The target is an mRNA interferase from Bacillota.

Target sequence: MRRGEVYFVDFGKDKTTHKQCGIRPAVIVSNNRGNGHGPTVTVVPLTGNIHKRPEMPTHVQIPLSSCIGLKRPSMALAEQVDTVDKIKEKDKIGEIHDNLLMEQITVALQIQIGVFEEYN

Starting minibinder sequence: ELRKLAYAYLQLLKEYIRRREARDAQGGEPKTPEAMTPEEEARSEKEIAEMRKELQERLKKEQ

Here is the predicted structure of the unmutated complex.
């Protein structure tokens, strides 16, 4: 598993949450040193509902041309970033090869975790 | 201000990727205004690099 790879991930069955649930595509965003040696990876789920709140700074459109293996355009939900066990990973779907798109996801994650907030 | 700079950079990346996709959907030759030309692409890539540098410099100062 490497950063930028897309897998099907089982997010569970809790339909009362606003989080993604069930088996969904997700992009690996954790660093590759940890990916090679730990029992978990960090992922950002993708949704096919690309028109839901697309203006949110934590939502990143994934064009079909940017990810070999995706069958339809998707939207990454950086606000739903999650740590998952590697054993919950299903089949590899594809990989994002576009460095600027991965940078967009990185900035969306930084926004989500408050990197650009001022403390003073 | 730092947050505003980050949002502006994010919008720049979004617009660049959107326009590149429009050009690619047209077979790599821009035929409509939303599709990116090679000249516009070069200009946008320079702007992206400049704004990325500014964001990084501002982030270091805010620490």
């Amino acid at each position: 598993m490497r950063r930028g790879e897309v897998y099907f991930v089982d997010f569970g069955k809790d339909k009362t949450t606003h989080k993604q649930c069930g088996i969904r595509p997700a992009v690996i965003v954790s660093n590759n040193r940890g990916n090679g040696h730990g029992p978990t990876v960090t992922v950002v789920p993708l949704t096919g509902n690309i028109h839901k709140r697309p203006e949110m700074p934590t939502h990143v459109q994934i064009p079909l041309s940017s990810c070999i293996g995706l069958k339809r355009p998707s939207m990454a939900l950086a606000e739903q970033v999650d740590t998952v066990d590697k054993i919950k990973e299903k089949d590899k779907i594809g990989e994002i090869h576009d460095n600027l798109l991965m940078e967009q996801i990185t900035v969306a994650l930084q926004i989500q975790i408050g990197v650009f907030e001022e403390y003073n | 201000e730092l947050r505003k700079l980050a949002y502006a950079y994010l919008q720049l990346l979004k617009e660049y990727i959107r326009r590149r996709e429009a050009r690619d959907a047209q077979g790599g030759e821009p035929k409509t205004p939303e599709a990116m030309t090679p000249e516009e692409e070069a200009r946008s890539e320079k702007e992206i690099a400049e704004m990325r540098k500014e964001l990084q410099e501002r982030l270091k100062k805010e620490q």

All structures and binding outcomes described here were predicted by computer, and none was measured in an experiment.

The first variant carried Y7F, in the binder's first helix, and predicted binding was essentially unchanged. Tyr7 had rested against the target's Pro57 and Ile111, and phenylalanine kept both contacts. The two side chains differ only by a hydroxyl group, so the hydroxyl apparently added little on this nonpolar patch. The starting design remained the best design so far.

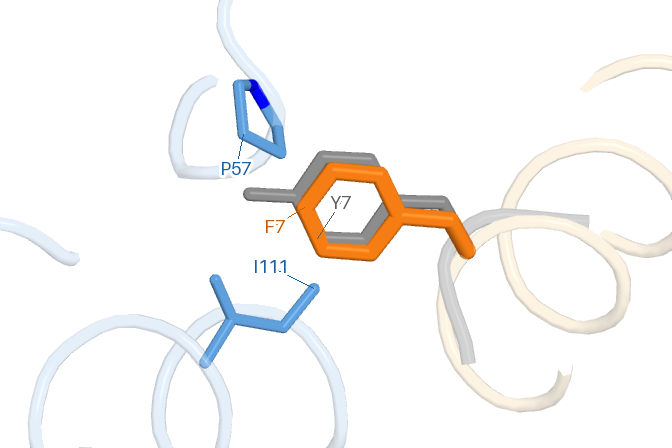
Y7F beside the target's Pro57 and Ile111, with the old side chain in gray, the new one in orange and target residues in blue. Throughout, dashed lines are the polar contacts of just the one model drawn; the description keeps to bonds found in a majority of the models.

Y16A, farther along the same helix, underperformed the starting design in silico. Tyr16 had leaned on the target's Leu100, and with alanine there the binder could not be placed reliably. Cutting a large ring back to a methyl group may have left Leu100 poorly covered in this design, though there was no dependable structure to confirm it.

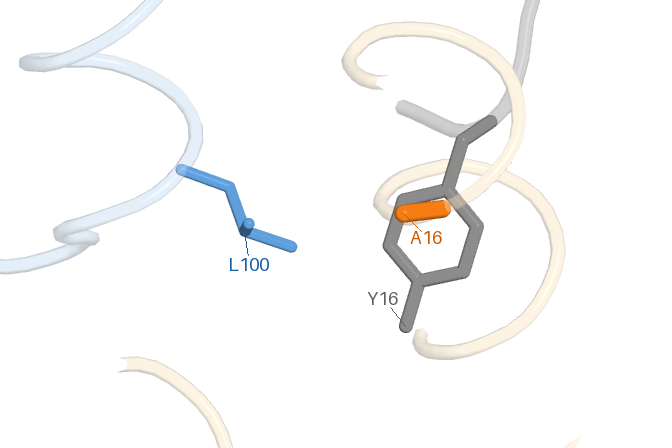
Y16A next to the target's Leu100.

With Y16M at the same position, the binder scored below the starting design. Methionine is nonpolar and much longer than alanine, so in principle it could reach toward the target's Leu100, but the modelled complex was again uncertain. Hydrophobic character alone did not seem enough to stand in for the tyrosine contact, and Tyr16 stayed.

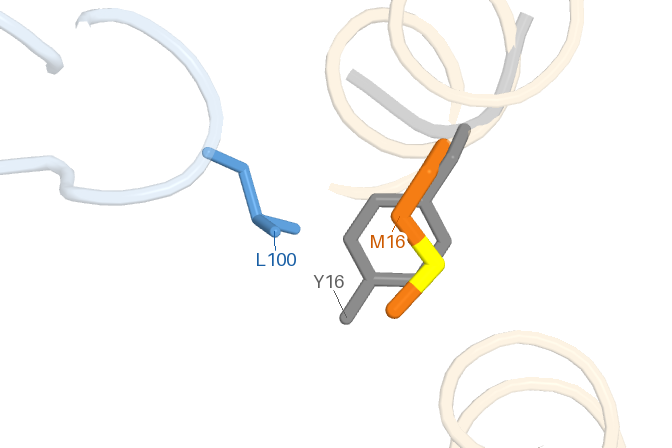
Y16M with the target's Leu100 alongside.

The next mutation was Y7R, and predicted affinity decreased sharply. It replaced the ring that lay against the target's Pro57 and Ile111 with a flexible, positively charged side chain, and no clear binding arrangement emerged. Since phenylalanine had been tolerated, a likely reading is that this patch suits a nonpolar ring and offers little compensation for taking a charge out of water.

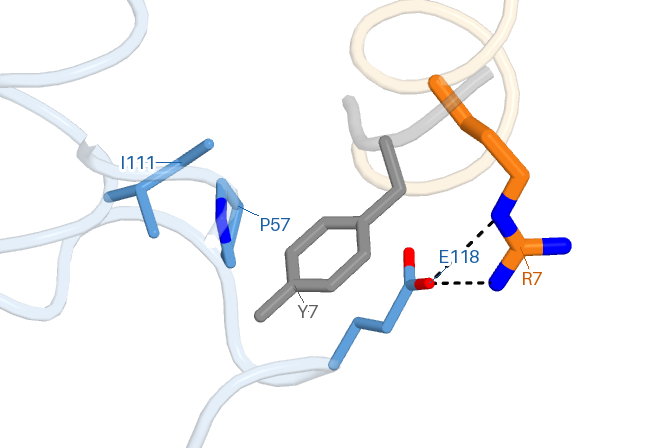
Y7R near Pro57, Ile111 and Glu118 of the target.

E45L, in the binder's second helix, came out ahead of the starting design. Glu45 had made no consistent contact with the target, whereas leucine just reached the target's Leu100. Over on the first helix, the binder's Lys14 also gained a contact with the target's Gln104. A nonpolar side chain is plausibly a better neighbor for Leu100 than a carboxylate, although so light a touch may not explain the whole gain. This variant became the best design so far.

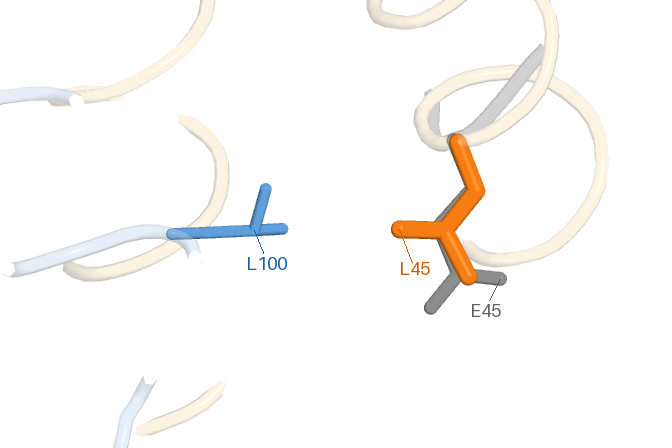
E45L and the target's Leu100.

Y7T and L13H were then added together, and predicted binding was greatly reduced. Before the change, Tyr7 had covered the target's Pro57 and Ile111, while Leu13 had sat among its Leu100, Glu103 and Gln104. Afterward, the binder had no well-defined position. Threonine offers much less nonpolar surface than tyrosine, and histidine puts a polar ring where an aliphatic side chain had fitted. Either mutation could have been responsible, and neither was kept.

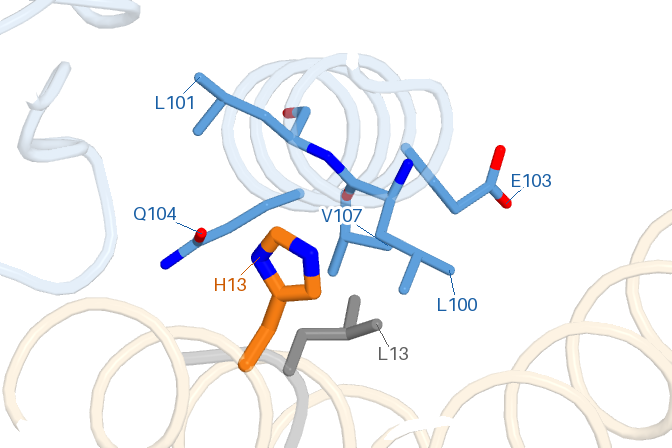
L13H among the target's Leu100, Leu101, Glu103, Gln104 and Val107.

A variant with E21A, in the first helix, outperformed the best design so far by a wide margin in silico. Glu21 had touched the target's Pro63 and formed a hydrogen bond with its Ser65. Alanine gave up the hydrogen bond but stayed against the proline. Around it, the binder's Ile17 gained contacts with the target's Pro63 and Gln104, and the binder's Asp24 met Ser65, while its Lys14 eased away from Gln104.

A small, helix-friendly side chain may have let this stretch settle more snugly onto the target. That could outweigh an exposed hydrogen bond, which is often worth little because water competes for both partners. E21A was carried forward along with E45L.

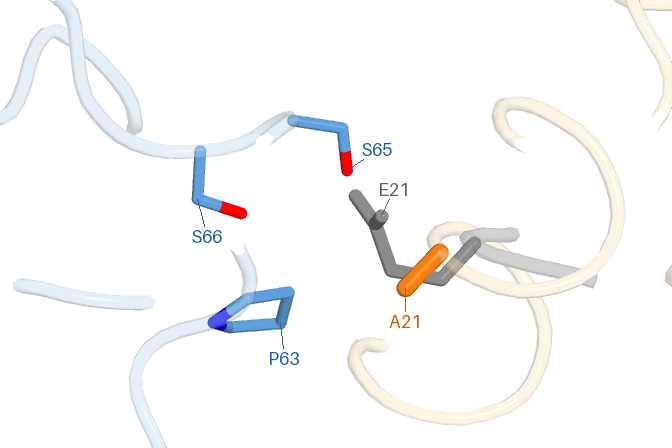
E21A facing the target's Pro63, Ser65 and Ser66.

A6M, near the start of the first helix, scored far below the best design so far. Ala6 had been tucked against the target's Phe116, and methionine kept that contact while also reaching its Val107. However, the binder's Leu55 lost touch with Phe116, and a backbone hydrogen bond between the binder's Leu2 and the target's Glu118 disappeared. The binder's Glu1 no longer sat near the like charge of Glu118, but any relief was evidently too small to compensate. The larger side chain probably crowded a spot that alanine had fitted well, so Ala6 was retained.

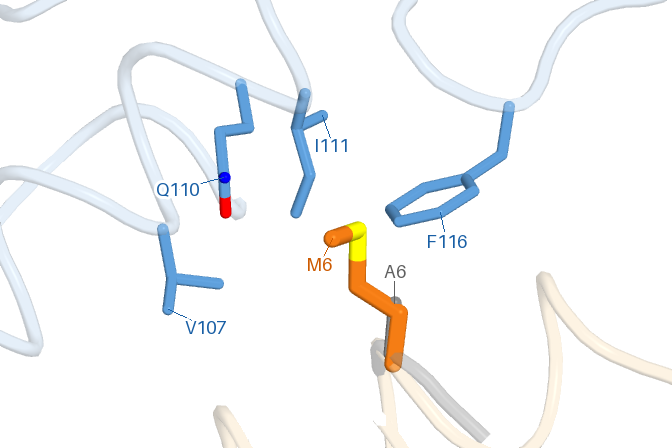
A6M with the target's Val107, Gln110, Ile111 and Phe116.

Predicted affinity decreased when I17S was paired with Q56I. Ile17 had nestled among the target's Pro63, Leu101 and Gln104, whereas serine only grazed Pro63 and Gln104. Position 56, on the second helix, made no lasting target contact with either side chain. The binder's Lys14 picked up hydrogen bonds to the target's Gln104 and the backbone of its His59, while the target's Glu118 lost both its hydrogen bond to the binder's Leu2 and its closeness to Glu1. Lost nonpolar contact at position 17 is the likelier explanation, but Q56I could also have contributed. Both mutations were dropped.

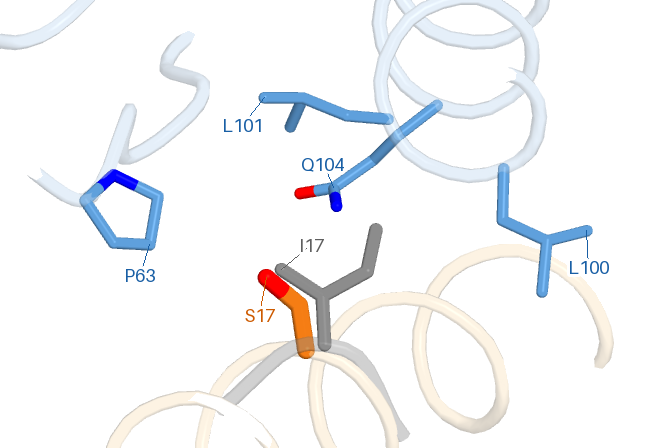
I17S amid the target's Pro63, Leu100, Leu101 and Gln104.

D24E left predicted binding about where it was. Asp24, toward the end of the first helix, had lain against the target's Ser65, and glutamate did the same with an identical charge and an extra methylene group. The backbone hydrogen bond between the binder's Leu2 and the target's Glu118 was lost at no evident cost, which suggests it was not a major support. The best design so far kept Asp24.

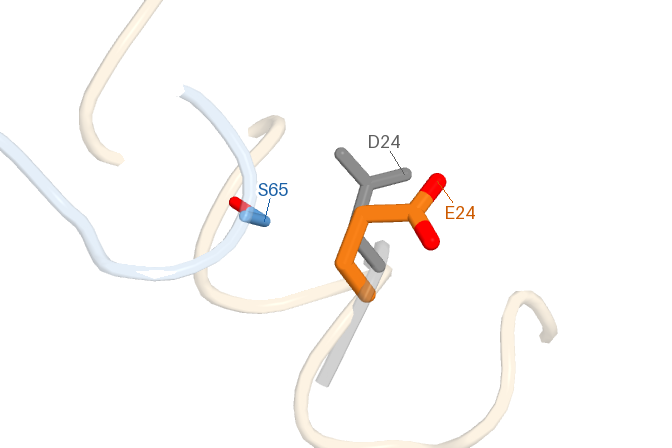
D24E beside the target's Ser65.

The L10R variant came out far behind in the prediction. Leu10, on the first helix, had bridged the target's Pro57 and Val107. Arginine preserved those contacts, extended to the target's Ile111 and formed hydrogen bonds to the backbone of its Pro57 and His59. The contacts alone therefore did not explain the result. One possibility is that partly burying a charged group among nonpolar residues cost more than the new hydrogen bonds repaid. Leucine stayed in place.

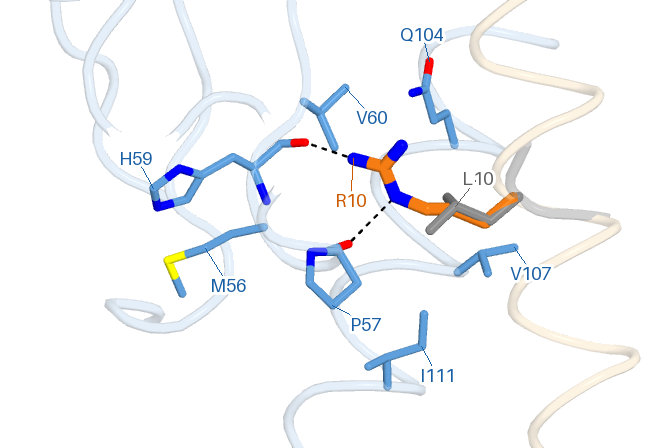
L10R with target residues including Pro57, His59, Val107 and Ile111.

K14E and I48N, one on each helix, together caused a large decrease in predicted affinity. Lys14 had brushed the target's Pro54, Glu55 and Gln104, and Ile48 had pressed against its Leu100. The variant's placement was too uncertain to reveal new contacts. Glutamate at position 14 could be repelled by Glu55, and asparagine at position 48 would deprive Leu100 of a nonpolar partner. The two effects could not be separated, and the pair was set aside.

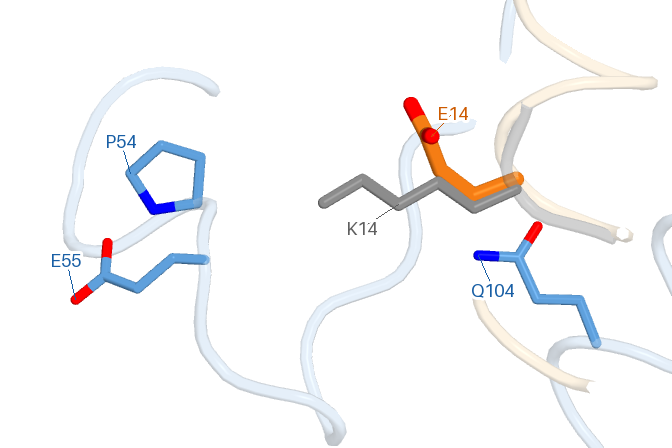
K14E laid onto the earlier design's pose, near the target's Pro54, Glu55 and Gln104.

Combining Y9F with K14H gave a variant that heavily underperformed in silico. Tyr9, on the first helix, had lain across the target's Glu103 and Val107 and formed a hydrogen bond with Glu103. Phenylalanine lacks the hydroxyl for that bond, while histidine is shorter than lysine and mostly uncharged, so it may have weakened an attraction to the target's Glu55. With no trustworthy model of the complex and neither mutation tested alone, both explanations remained tentative. Tyr9 and Lys14 were retained.

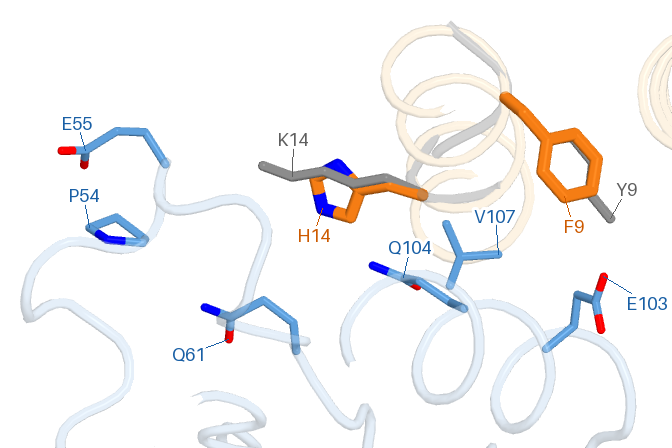
K14H and Y9F superimposed on the earlier design's pose, with the target's Pro54, Glu55, Gln61, Glu103, Gln104 and Val107.

Y16T and E62S came next as a pair, and predicted binding was improved. Threonine only skimmed the target's Leu100, where tyrosine had made fuller contact, but the binder's Ile17 and Leu45 now both settled against that leucine. The binder's Leu10 also gained a contact with the target's Gln104. At the end of the second helix, Glu62 had been close to the negatively charged Glu118 of the target. Serine removed the binder's charge there and made no regular contact of its own, and the binder's Glu1 was no longer near Glu118 either.

The gain could reflect less charge repulsion, a better fit of neighboring side chains around Leu100, or both, so neither mutation can take the credit alone. Both joined E21A and E45L in the best design so far.

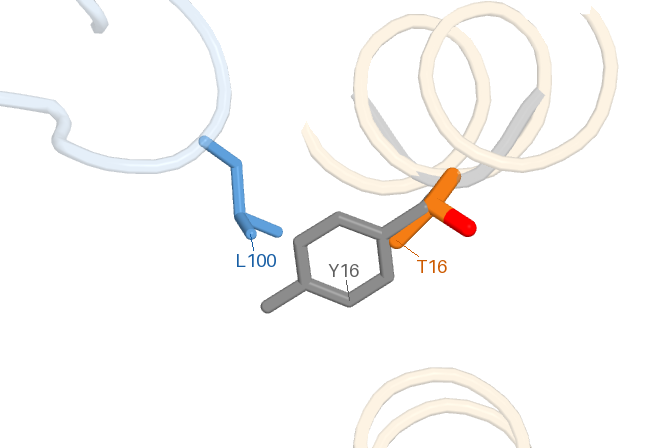
Y16T next to Leu100 of the target.

Against that design, a variant with K14D and T16L scored far lower. Lys14 had lightly touched the target's Pro54, Glu55 and Gln104, and Thr16 had been at the edge of its Leu100. After the mutations, the prediction did not settle on a convincing complex. Aspartate, like the earlier glutamate, would bring a negative charge near Glu55, and leucine might have disturbed the arrangement around Leu100. Both acidic substitutions at position 14 came with a second mutation, so repulsion was only a plausible cause. Neither change was adopted.

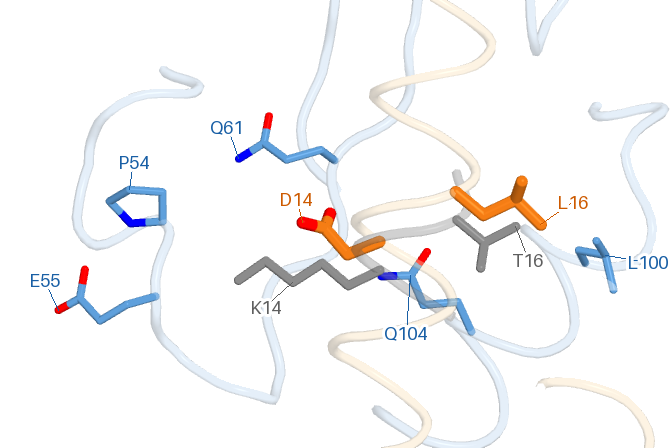
K14D and T16L with the target's Pro54, Glu55, Gln61, Leu100 and Gln104.

L13K on its own reduced predicted binding severely. Leu13 had rested on the target's Glu103 and Gln104, and with lysine the binder's position became uncertain. A lysine beside a glutamate might look like a ready-made salt bridge, but glutamate and glutamine also have nonpolar methylene groups below their polar tips. Leucine probably fitted against that part of the target helix in a way that a flexible, charged side chain could not, and it was kept.

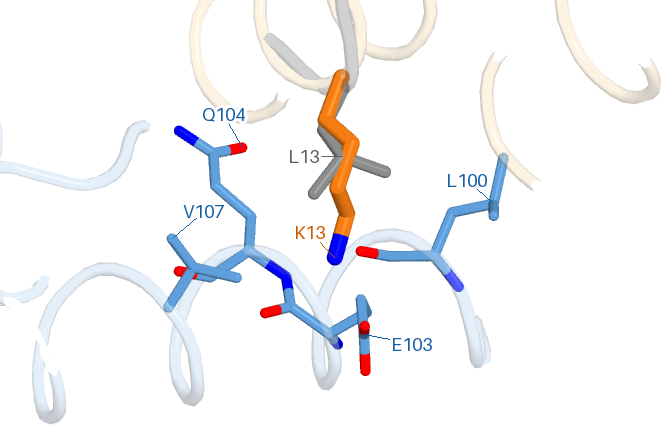
L13K placed on the earlier design's pose, among the target's Leu100, Glu103, Gln104 and Val107.

With I17V, the binder scored about level with the best design so far. Valine held on to the target's Pro63, Leu100 and Leu101 but no longer reached its Gln104, and the binder's Asp24 lost contact with the target's Ser65. Taken with the earlier serine variant, this suggests that a nonpolar side chain mattered more at position 17 than its exact length. The design stayed with Ile17.

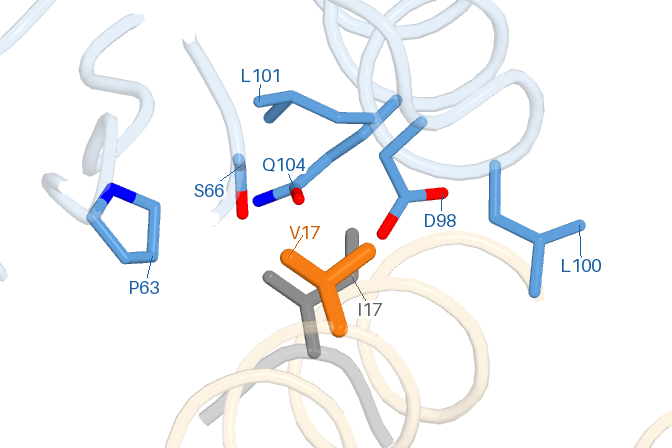
I17V with target residues including Pro63, Leu100, Leu101 and Gln104.

L45V made no appreciable difference to predicted affinity. Leu45 had been in contact with the target's Leu100, and the shorter valine had no persistent partner on the target. That contact thus seemed dispensable in this design, perhaps because the binder's Ile17 and Ile48 also bordered Leu100. The earlier benefit of E45L may have owed as much to removing glutamate as to adding leucine. Leu45 was left as it was.

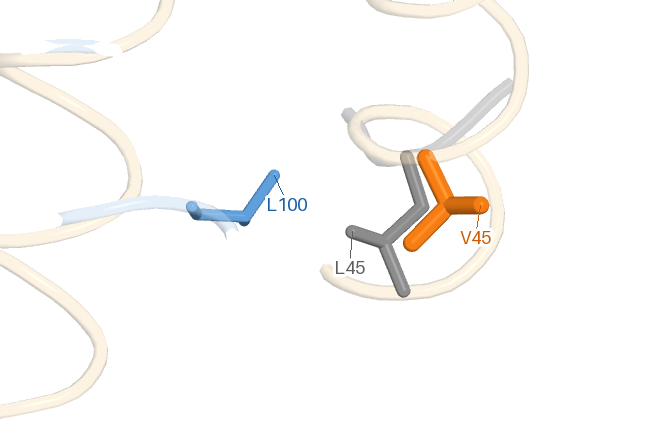
L45V and Leu100 of the target.

The combination of Y7M and L13A fell far behind the best design so far in the prediction. Tyr7 had lain over the target's Pro57 and Ile111, and Leu13 against its Glu103 and Gln104, but the variant yielded no reliable binding geometry. Methionine is nonpolar yet lacks a flat, rigid ring, and alanine removes most of leucine's contact surface. Either loss might have loosened the first helix's hold, and neither mutation was carried forward.

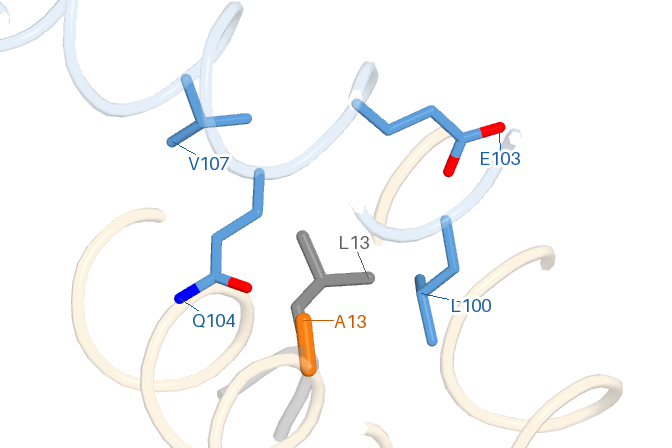
L13A facing the target's Leu100, Glu103, Gln104 and Val107.

The best design overall carried Y16T, E21A, E45L and E62S. It scored far above the starting design in silico, and its interface was predicted with confidence.

Final sequence: ELRKLAYAYLQLLKETIRRRAARDAQGGEPKTPEAMTPEEEARSLKEIAEMRKELQERLKKSQ

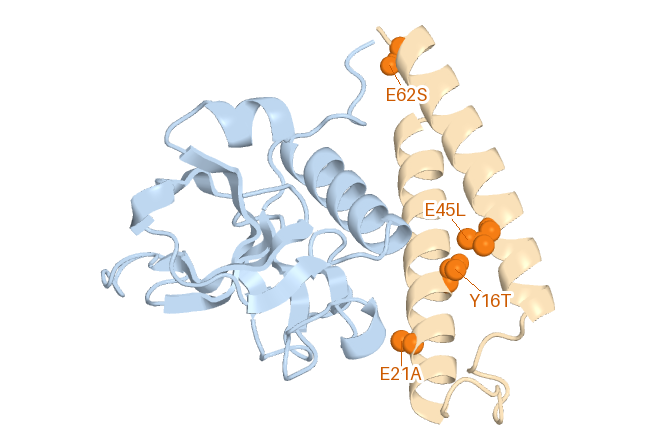
The whole final complex, with the target in pale blue, the binder in pale orange and the side chains that differ from the start as orange spheres.

For this target, the predictions favored a binder whose first helix presents a mostly nonpolar face with well-matched side chain sizes. That meant a small Ala6 against the target's Phe116, tyrosine or phenylalanine at position 7 over its Pro57 and Ile111, and leucines at positions 10 and 13 along the target helix bearing Glu103, Gln104 and Val107. Isoleucine or valine suited position 17, among the target's Pro63, Leu100 and Leu101. Alanine in place of glutamate at position 21, beside Pro63, gave the largest predicted gain of any single mutation.

The second helix supported that face, with Leu45 and Ile48 beside the target's Leu100, and Leu55 and Leu59 joining the first helix's Leu2 around the target's Phe116. The modelled interface also held salt bridges from the binder's Arg3, Arg20 and Arg52 to the target's Glu117, Asp98 and Glu103, respectively, and a hydrogen bond from the binder's Tyr9 to Glu103, though none was tested in isolation. Positions 24 and 45 tolerated conservative swaps, while position 16 followed no simple rule of size or hydrophobicity.

The predictions weighed most clearly against positive charges at binder positions 7, 10 and 13, and against extra bulk at position 6. Paired mutations suggested, less firmly, keeping positions 17 and 48 nonpolar and keeping acidic side chains away from the target's Glu55 and Glu118. Overall, they favored a snug nonpolar fit over added contacts that came with crowding or buried charge.